# Nanobody mutations at the surface of a bacterial prolyl isomerase

A loop phenylalanine is the landmark of this site, with side chains from both CDR1 and CDR2 of the starting nanobody gathered around it. It belongs to the target, a peptidyl-prolyl cis-trans isomerase from Pseudomonadota. All interfaces here are computer models, and all binding effects are predicted from them rather than measured.

Target sequence: MTSTLPRVQPGSFLTLHYRLGGPAGDIINTFDGKPATLSLGTGELSPAVEACLMDMEEGARATFELPAGAAFGERNPDMQQWLARKVLTQMGDPLETYNVGDVVQFPTPDGQGQFAGVVLQLRGEGAERAVLFDFNHPLAGQPVTFEVQLIGVL

Starting nanobody: EVQLVESGGGLVKPGGSLRLSCAASGFTSSLGAMFWFRQAPGKEREFVSAIPLVDVTNYADSVKGRFTISRDNAKNSLYLQMNSLRAEDTAVYYCVTRDSSGILRPNYWGQGTLVTVSS

Modelled complex:
Amino acid sequence: MTSTLPRVQPGSFLTLHYRLGGPAGDIINTFDGKPATLSLGTGELSPAVEACLMDMEEGARATFELPAGAAFGERNPDMQQWLARKVLTQMGDPLETYNVGDVVQFPTPDGQGQFAGVVLQLRGEGAERAVLFDFNHPLAGQPVTFEVQLIGVL
Amino acid sequence: EVQLVESGGGLVKPGGSLRLSCAASGFTSSLGAMFWFRQAPGKEREFVSAIPLVDVTNYADSVKGRFTISRDNAKNSLYLQMNSLRAEDTAVYYCVTRDSSGILRPNYWGQGTLVTVSS
């Protein structure tokens, strides 16, 4: 066994701080809170993001710039969906609280989790109010900045 | 790990019907919005139908009244009932989902199932 610090390998379990963002800013940033954990090799993490982490030494800090589409695929404009006021009020959120650019968490249909949609447009008034939500990954089709402080490698 | 597998495509005459299925397997996380898209040869991929939320369905204008999307959460399956099929419905149909852990995961796409509408 070498005496050097562990390095990220396929299948590693990581403890890290990270931020992930695009031209409009970060969509997640753990540095002001608790670190996260990630498991590699499960298929649940973007291959491009895994590639950034590969062979990083425990304790290292790095920033990676990924070109548009590399991390989270191409944006599909048709993944935008209008949701009527009736639907939104059933979820407990009044329409007047939505602003363009807001990230809204929706319950999954089975009620066991949440997923994000981004407000793109508002249309109508009163009972005819509707909101256009973007259900693409927030960074789909965008260049991505991925900054990492690697804390532990197992 | 999320895996989406479409089935139910095939050759059908105009006016006929097909039912597409999309089975999600190999995961324990909840699935969010689910979509059907299609792509005809030489054309851009286009939206067909979605269940973005529980009890909400959206349809492309070209398929309204003919196609019905449904979802079975117990089986983690998505369905598309296609009636009154036309030649312009010929395409590879894809199932797409946005999962609950999605900040570090890409959207998940199935491999596609071919629907051919020909007399």
């Amino acid at each position: 066994m070498t005496s050097t610090l562990p390095r990220v390998q396929p299948g590693s379990f990581l403890t890290l701080h990270y931020r992930l963002g695009g031209p409009a800013g970060d969509i997640i940033n753990t540095f002001d809170g608790k670190p996260a954990t990630l498991s590699l090799g499960t298929g649940e993490l973007s291959p491009a993001v895994e590639a950034c982490l590969m062979d990083m030494e425990e304790g290292a800090r790095a920033t990676f710039e990924l070109p548009a589409g590399a991390a989270f695929g191409e944006r599909n404009p048709d993944m935008q969906q209008w949701l009527a006021r009736k639907v939104l009020t059933q979820m407990g959120d009044p329409l007047e609280t939505y602003n363009v650019g807001d990230v809204v968490q929706f319950p999954t249909p089975d009620g066991q989790g949440q997923f994000a949609g981004v407000v793109l447009q508002l249309r109508g008034e009163g009972a005819e109010r509707a909101v256009l939500f973007d259900f693409n990954h927030p960074l789909a089709g965008q260049p991505v900045t991925f900054e990492v402080q690697l804390i532990g490698v197992l | 790990e999320v895996q989406l597998v479409e089935s139910g495509g095939g050759l059908v005459k105009p006016g006929g019907s097909l039912r597409l299925s999309c089975a999600a397997s190999g995961f324990t996380s909840s699935l969010g919005a689910m979509f059907w898209f299609r792509q005809a040869p030489g054309k851009e991929r286009e939206f067909v139908s979605a269940i973005p939320l529980v009890d909400v369905t959206n349809y492309a204008d070209s398929v309204k009244g003919r196609f019905t999307i449904s979802r079975d959460n117990a089986k983690n399956s998505l369905y598309l009932q296609m009636n009154s099929l036309r030649a312009e419905d010929t395409a590879v149909y894809y199932c797409v989902t946005r999962d609950s852990s999605g900040i570090l995961r890409p959207n998940y796409w199935g491999q596609g199932t071919l629907v051919t509408v020909s007399s």

Numbering is sequential along each chain, with no antibody scheme. Each mutant is built on the running best and compared with it.

## F to Y at position 35

Mutating F to Y at position 35 in CDR1 is disfavored by the calculation. Binder F35 lies against target M79, Q81 and F135. The added hydroxyl may be hard to bury there, but the mutant has no reliable pose to confirm that.

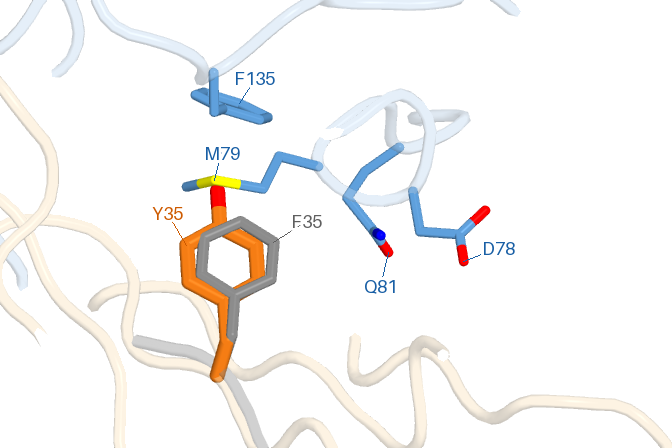
F to Y at position 35, overlaid on the earlier pose, with the old side chain gray, the new one orange, and target D78, M79, Q81 and F135 blue. Dashes in these pictures mark polar contacts in a single prediction; only those that persist from model to model count as bonds in the text.

## L to R at position 31, S to D at position 100

Pairing L to R at position 31 with S to D at position 100 leaves predicted binding about the same. In CDR1, residue 31 only grazes the target loop around T108 either way. In CDR3, D100 trades serine's contacts with target G113 and Q114 for T108. Binder R98 gains a hydrogen bond to the target F135 backbone while binder S30 loses one to target D110, so the changes may cancel. Neither mutation is kept.

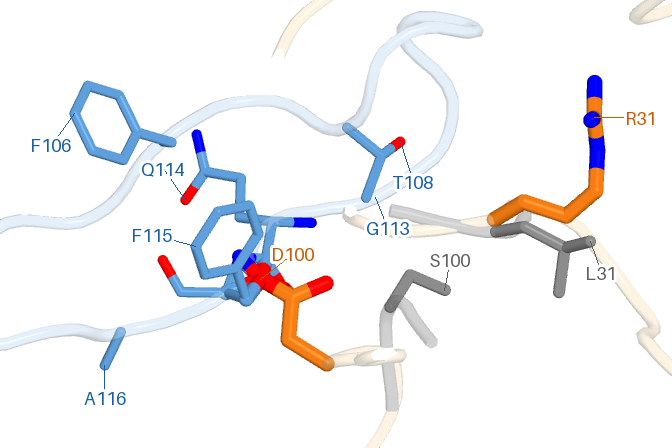
S to D at position 100 and L to R at position 31, with target T108, G113 and Q114.

## L to I at position 104, R to V at position 105

The CDR3 mutant with L to I at position 104 and R to V at position 105 is predicted to bind worse. L104 contacts target Y18 and L45 and pairs backbones with S46, while R105 hydrogen-bonds to the target E44 backbone. Two beta-branched residues might distort this stretch, though their placement is uncertain.

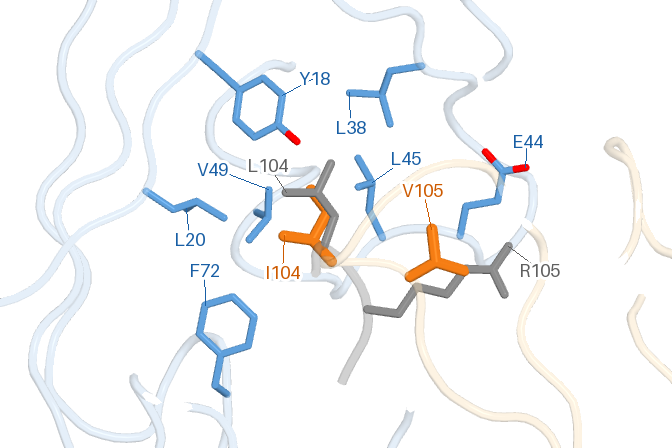
L to I at position 104 and R to V at position 105, with target Y18, E44 and L45.

## L to F at position 31, F to M at position 35

The predicted effect of L to F at position 31 plus F to M at position 35 is negative. The pair adds bulk at a marginal contact and replaces the flat ring against target M79, Q81 and F135 with a flexible chain. No dependable pose emerges, and either mutation could be responsible.

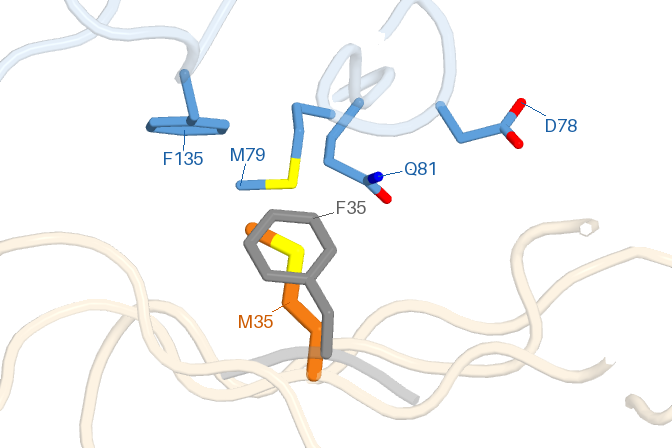
F to M at position 35, with target M79, Q81 and F135.

## R to I at position 105

Alone, R to I at position 105 is neutral in the calculation and is not kept. Isoleucine cannot make arginine's polar side-chain interactions with target E44, which suggests they are dispensable here. The mutant's own contacts are unresolved.

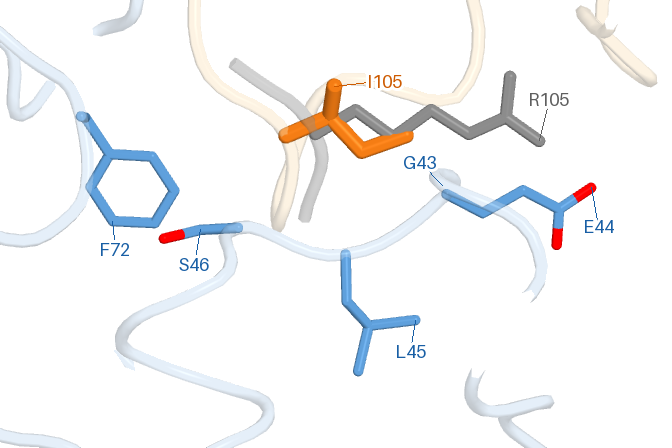
R to I at position 105, with target E44, L45 and S46.

## A to K at position 50

The calculation disfavors A to K at position 50 in CDR2. The alanine just brushes target Q81. A long, charged lysine may not fit in that space, although the model cannot place this mutant with confidence.

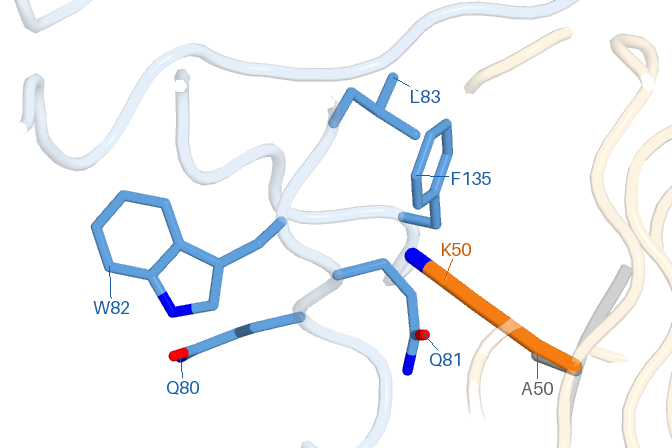
A to K at position 50, overlaid on the earlier pose, with target Q81, W82 and L83.

## A to P at position 33, L to T at position 53

With A to P at position 33 and L to T at position 53, the nanobody is predicted to bind better, and this becomes the running best. P33 keeps alanine's contacts with target F115 and F135 and may stiffen CDR1. In CDR2, T53 gives up leucine's contacts with target L83 and F115, retains M91 and F106, and adds a hydrogen bond to the P107 backbone.

Binder I51, V54 and N73 also gain contacts along target P107 to D110, while some packing is lost elsewhere. A closer fit to that loop is a plausible explanation, but neither mutation can be credited separately.

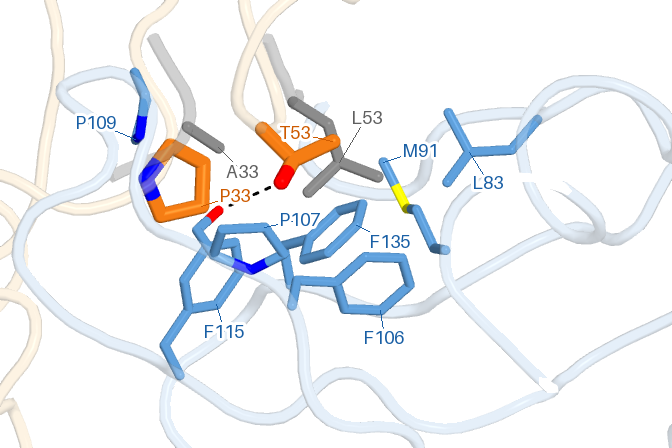
L to T at position 53 and A to P at position 33, with target M91, F106, P107, F115 and F135.

## S to L at position 100, I to V at position 103

Combining S to L at position 100 with I to V at position 103 has a negative predicted effect. In the running best, S100 hardly reaches the target, while I103 rests on target I27 and makes a backbone hydrogen bond to H137. Leucine could crowd its site or valine could fall short of I27, but the pose is too uncertain to tell.

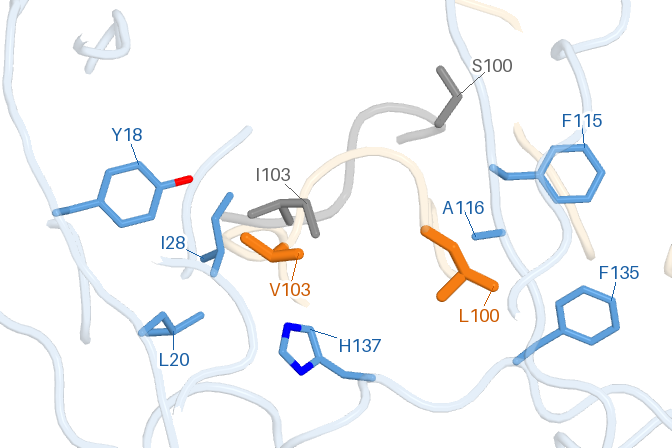
I to V at position 103 and S to L at position 100, with target I28, F115 and H137.

## I to P at position 103

I to P at position 103 is favored by the calculation and joins the running best. Packing shifts from target I27 to I28, and the backbone hydrogen bond to target H137 survives. Proline restricts backbone rotation while offering a nonpolar ring, so it may hold CDR3 in a shape suited to this patch.

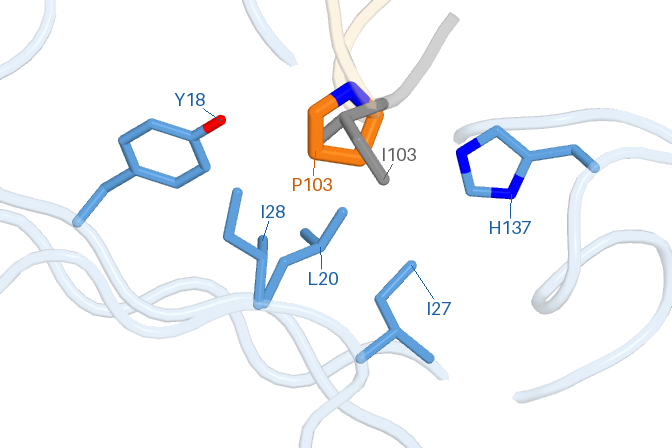
I to P at position 103, with target I27, I28 and H137.

## P to I at position 103, R to G at position 105

Predicted binding worsens with P to I at position 103 and R to G at position 105. I103 touches both target I27 and I28. G105 replaces arginine's salt bridge to target E44, and its packing on E44 and L45, with a backbone hydrogen bond. Both mutations could loosen CDR3, though losing the proline may be explanation enough.

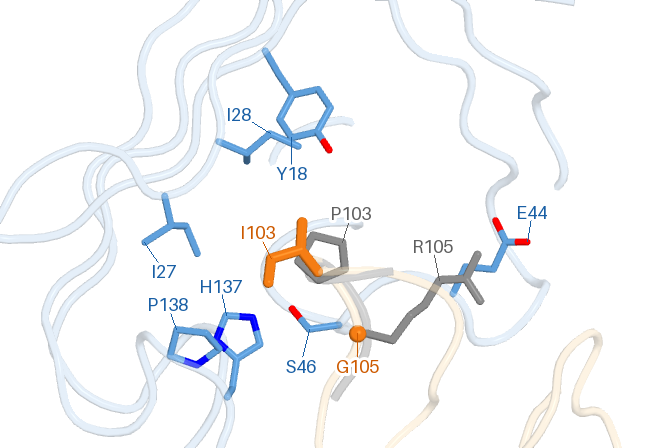
P to I at position 103 and R to G at position 105, with target I27, I28, E44 and H137.

## L to Q at position 31, P to M at position 103

The mutant carrying L to Q at position 31 and P to M at position 103 is predicted to bind far worse. It puts a polar group near target T108 and P109 and swaps the rigid ring on target I28 for a long, mobile chain. That fits a role for CDR3 rigidity, but there is no trustworthy pose, and Q31 may contribute.

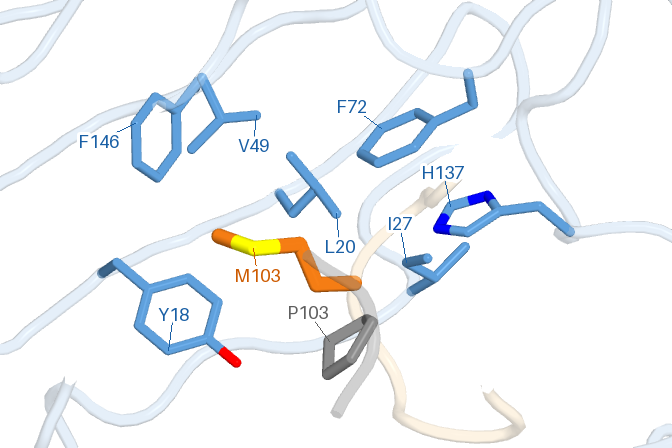
P to M at position 103, overlaid on the earlier pose, with target Y18, I27 and H137.

## R to E at position 98

R to E at position 98 in CDR3 is strongly disfavored by the calculation. R98 only skims target A116 and F135 to P138, so its contacts do not explain so large an effect, and the mutant's pose is unreliable. Reversing the charge might put a carboxylate near backbone carbonyls or disturb CDR3 itself.

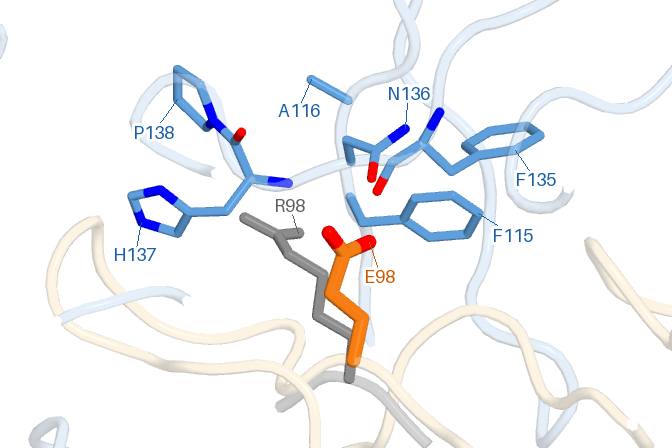
R to E at position 98, with target A116, F135, N136 and H137.

## S to F at position 30

For S to F at position 30 in CDR1, the predicted effect is large and negative. S30 sits against target T108 and hydrogen-bonds to D110. F30 reaches further, to target Q112 and G113, but cannot make that bond, and binder M34 and R105 lose some packing. This polar turn seems to suit a small hydroxyl better than a bulky ring.

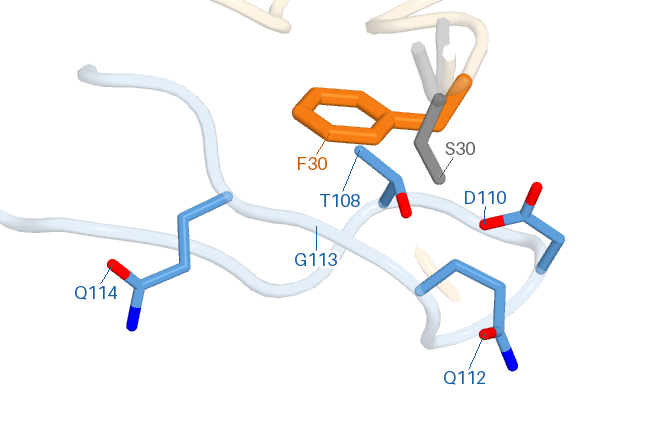
S to F at position 30, with target T108, D110, Q112 and G113.

## P to I at position 52, P to I at position 103

Together, P to I at position 52 and P to I at position 103 make little predicted difference, so the running best stands. In CDR2, I52 keeps proline's contacts with target Q81 and F135 and adds L83. I103 spans target I27 and I28. Since proline is favored over isoleucine at 103, a gain at 52 may be offsetting a loss there.

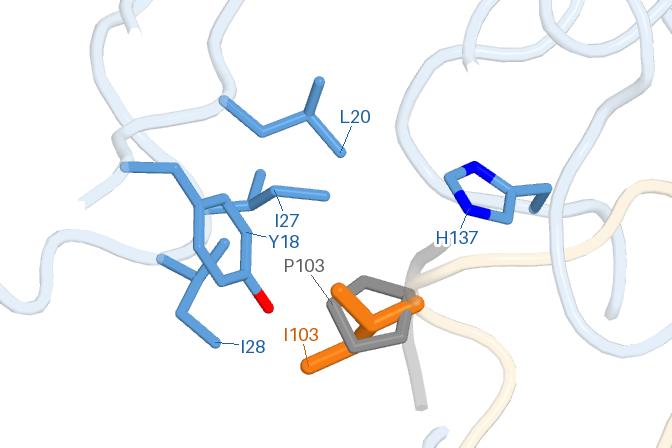
P to I at position 103, with target I27, I28 and H137.

## L to I at position 31, L to F at position 104

The calculation disfavors L to I at position 31 combined with L to F at position 104. Residue 31 remains peripheral. L104 occupies a hydrophobic pocket formed by target Y18, L20, L38 and V49, and F104 additionally touches target L45 and F146, while binder R105 loses its L45 contact. The ring may be too large, but the contacts give no clear cause.

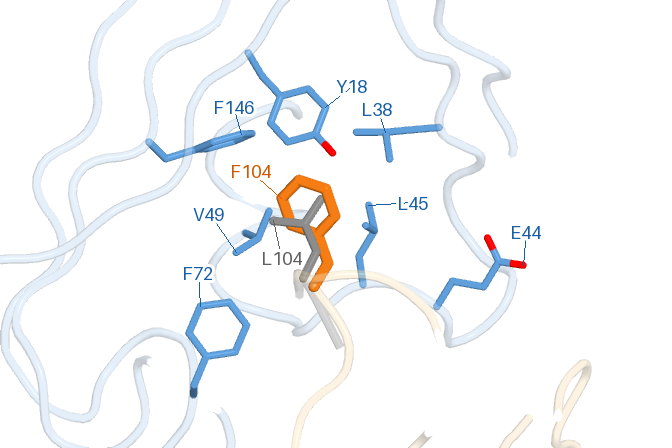
L to F at position 104, with target Y18, L38, L45, V49 and F146.

## T to N at position 28, S to G at position 30

Worse binding is predicted for T to N at position 28 with S to G at position 30, both in CDR1. N28 still hydrogen-bonds to target E44 but lacks threonine's additional backbone bond. G30 loses the bond to target D110 and most contact with T108. As with F30, the missing hydroxyl is a plausible cost.

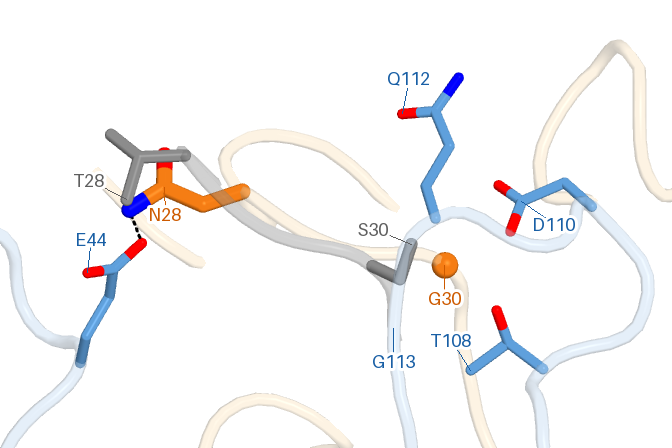
S to G at position 30 and T to N at position 28, with target E44, T108 and D110.

## P to I at position 52, N to D at position 107

P to I at position 52 with N to D at position 107 is predicted to bind far better, and both enter the running best. I52 again adds target L83 to Q81 and F135, extending the nonpolar contact, this time with binder P103 in place. In CDR3, D107 touches target M79 just as asparagine does, so the contacts reveal no role for its charge. Better packing at 52 fits both mutants that carry it, but each mutation's share is unknown.

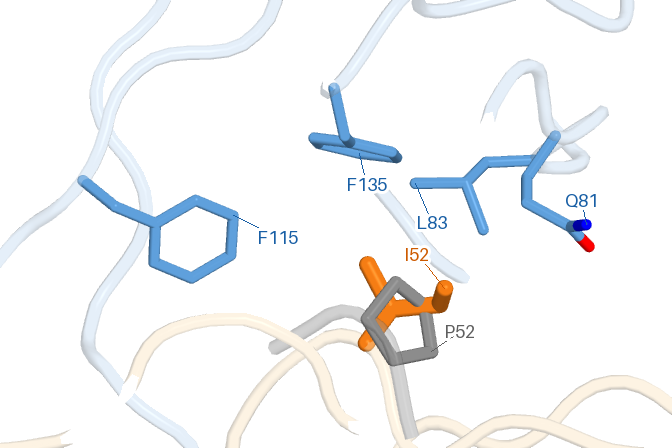
P to I at position 52, with target Q81, L83 and F135.

## V to Y at position 96

V to Y at position 96 in CDR3 leaves the prediction essentially unchanged and is not kept. Either side chain rests on target M79. Binder D107 loses its contact with that methionine while R105 gains a hydrogen bond to the target E44 backbone, perhaps an even trade.

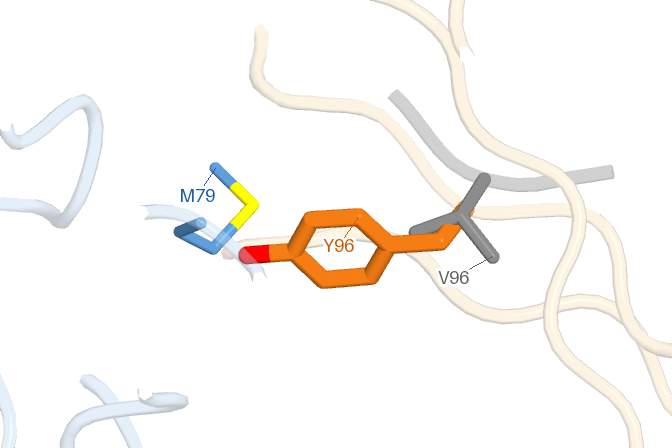
V to Y at position 96, with target M79.

## The resulting design

The overall best carries A to P at position 33, P to I at position 52, L to T at position 53, I to P at position 103 and N to D at position 107. It is predicted to bind far better than the start, with moderate confidence in the modelled interface.

Final sequence: EVQLVESGGGLVKPGGSLRLSCAASGFTSSLGPMFWFRQAPGKEREFVSAIITVDVTNYADSVKGRFTISRDNAKNSLYLQMNSLRAEDTAVYYCVTRDSSGPLRPDYWGQGTLVTVSS

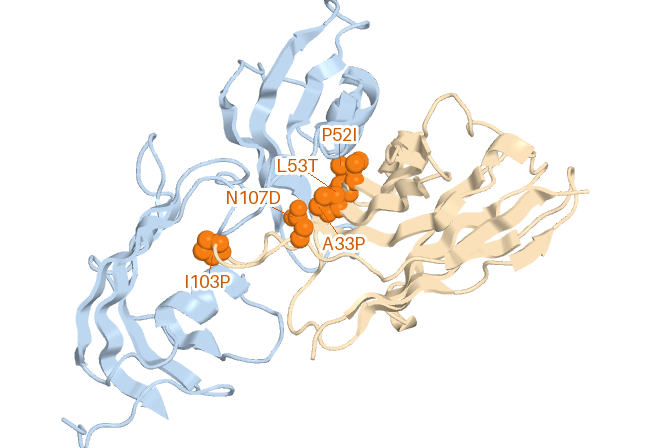
The final complex, with the target pale blue, the binder pale orange and side chains that differ from the start as orange spheres.

## What this target wants from a binder

Around target M79, Q81, L83, F115 and F135, the predictions favor a nonpolar face made of binder P33, F35 and I52. Along the target loop from P107 to D110, they favor small hydroxyl side chains that can hydrogen-bond, namely S30 and T53. In CDR3, they favor a rigid P103 against target I28, a leucine at 104 in the target Y18 pocket, and arginine over glutamate at 98. The support for P33 with T53, and for I52 with D107, comes from pairs, so these are best carried together.

The calculations argue against tyrosine at 35, lysine at 50, a bulky ring at 30 and charge reversal at 98. Mutants that replace L104 or remove the S30 hydroxyl are also disfavored, while positions 96 and 105 show some tolerance. Avoid adding bulk just to touch more of the target, since the mutants with F30 and F104 both do so and are predicted to bind worse.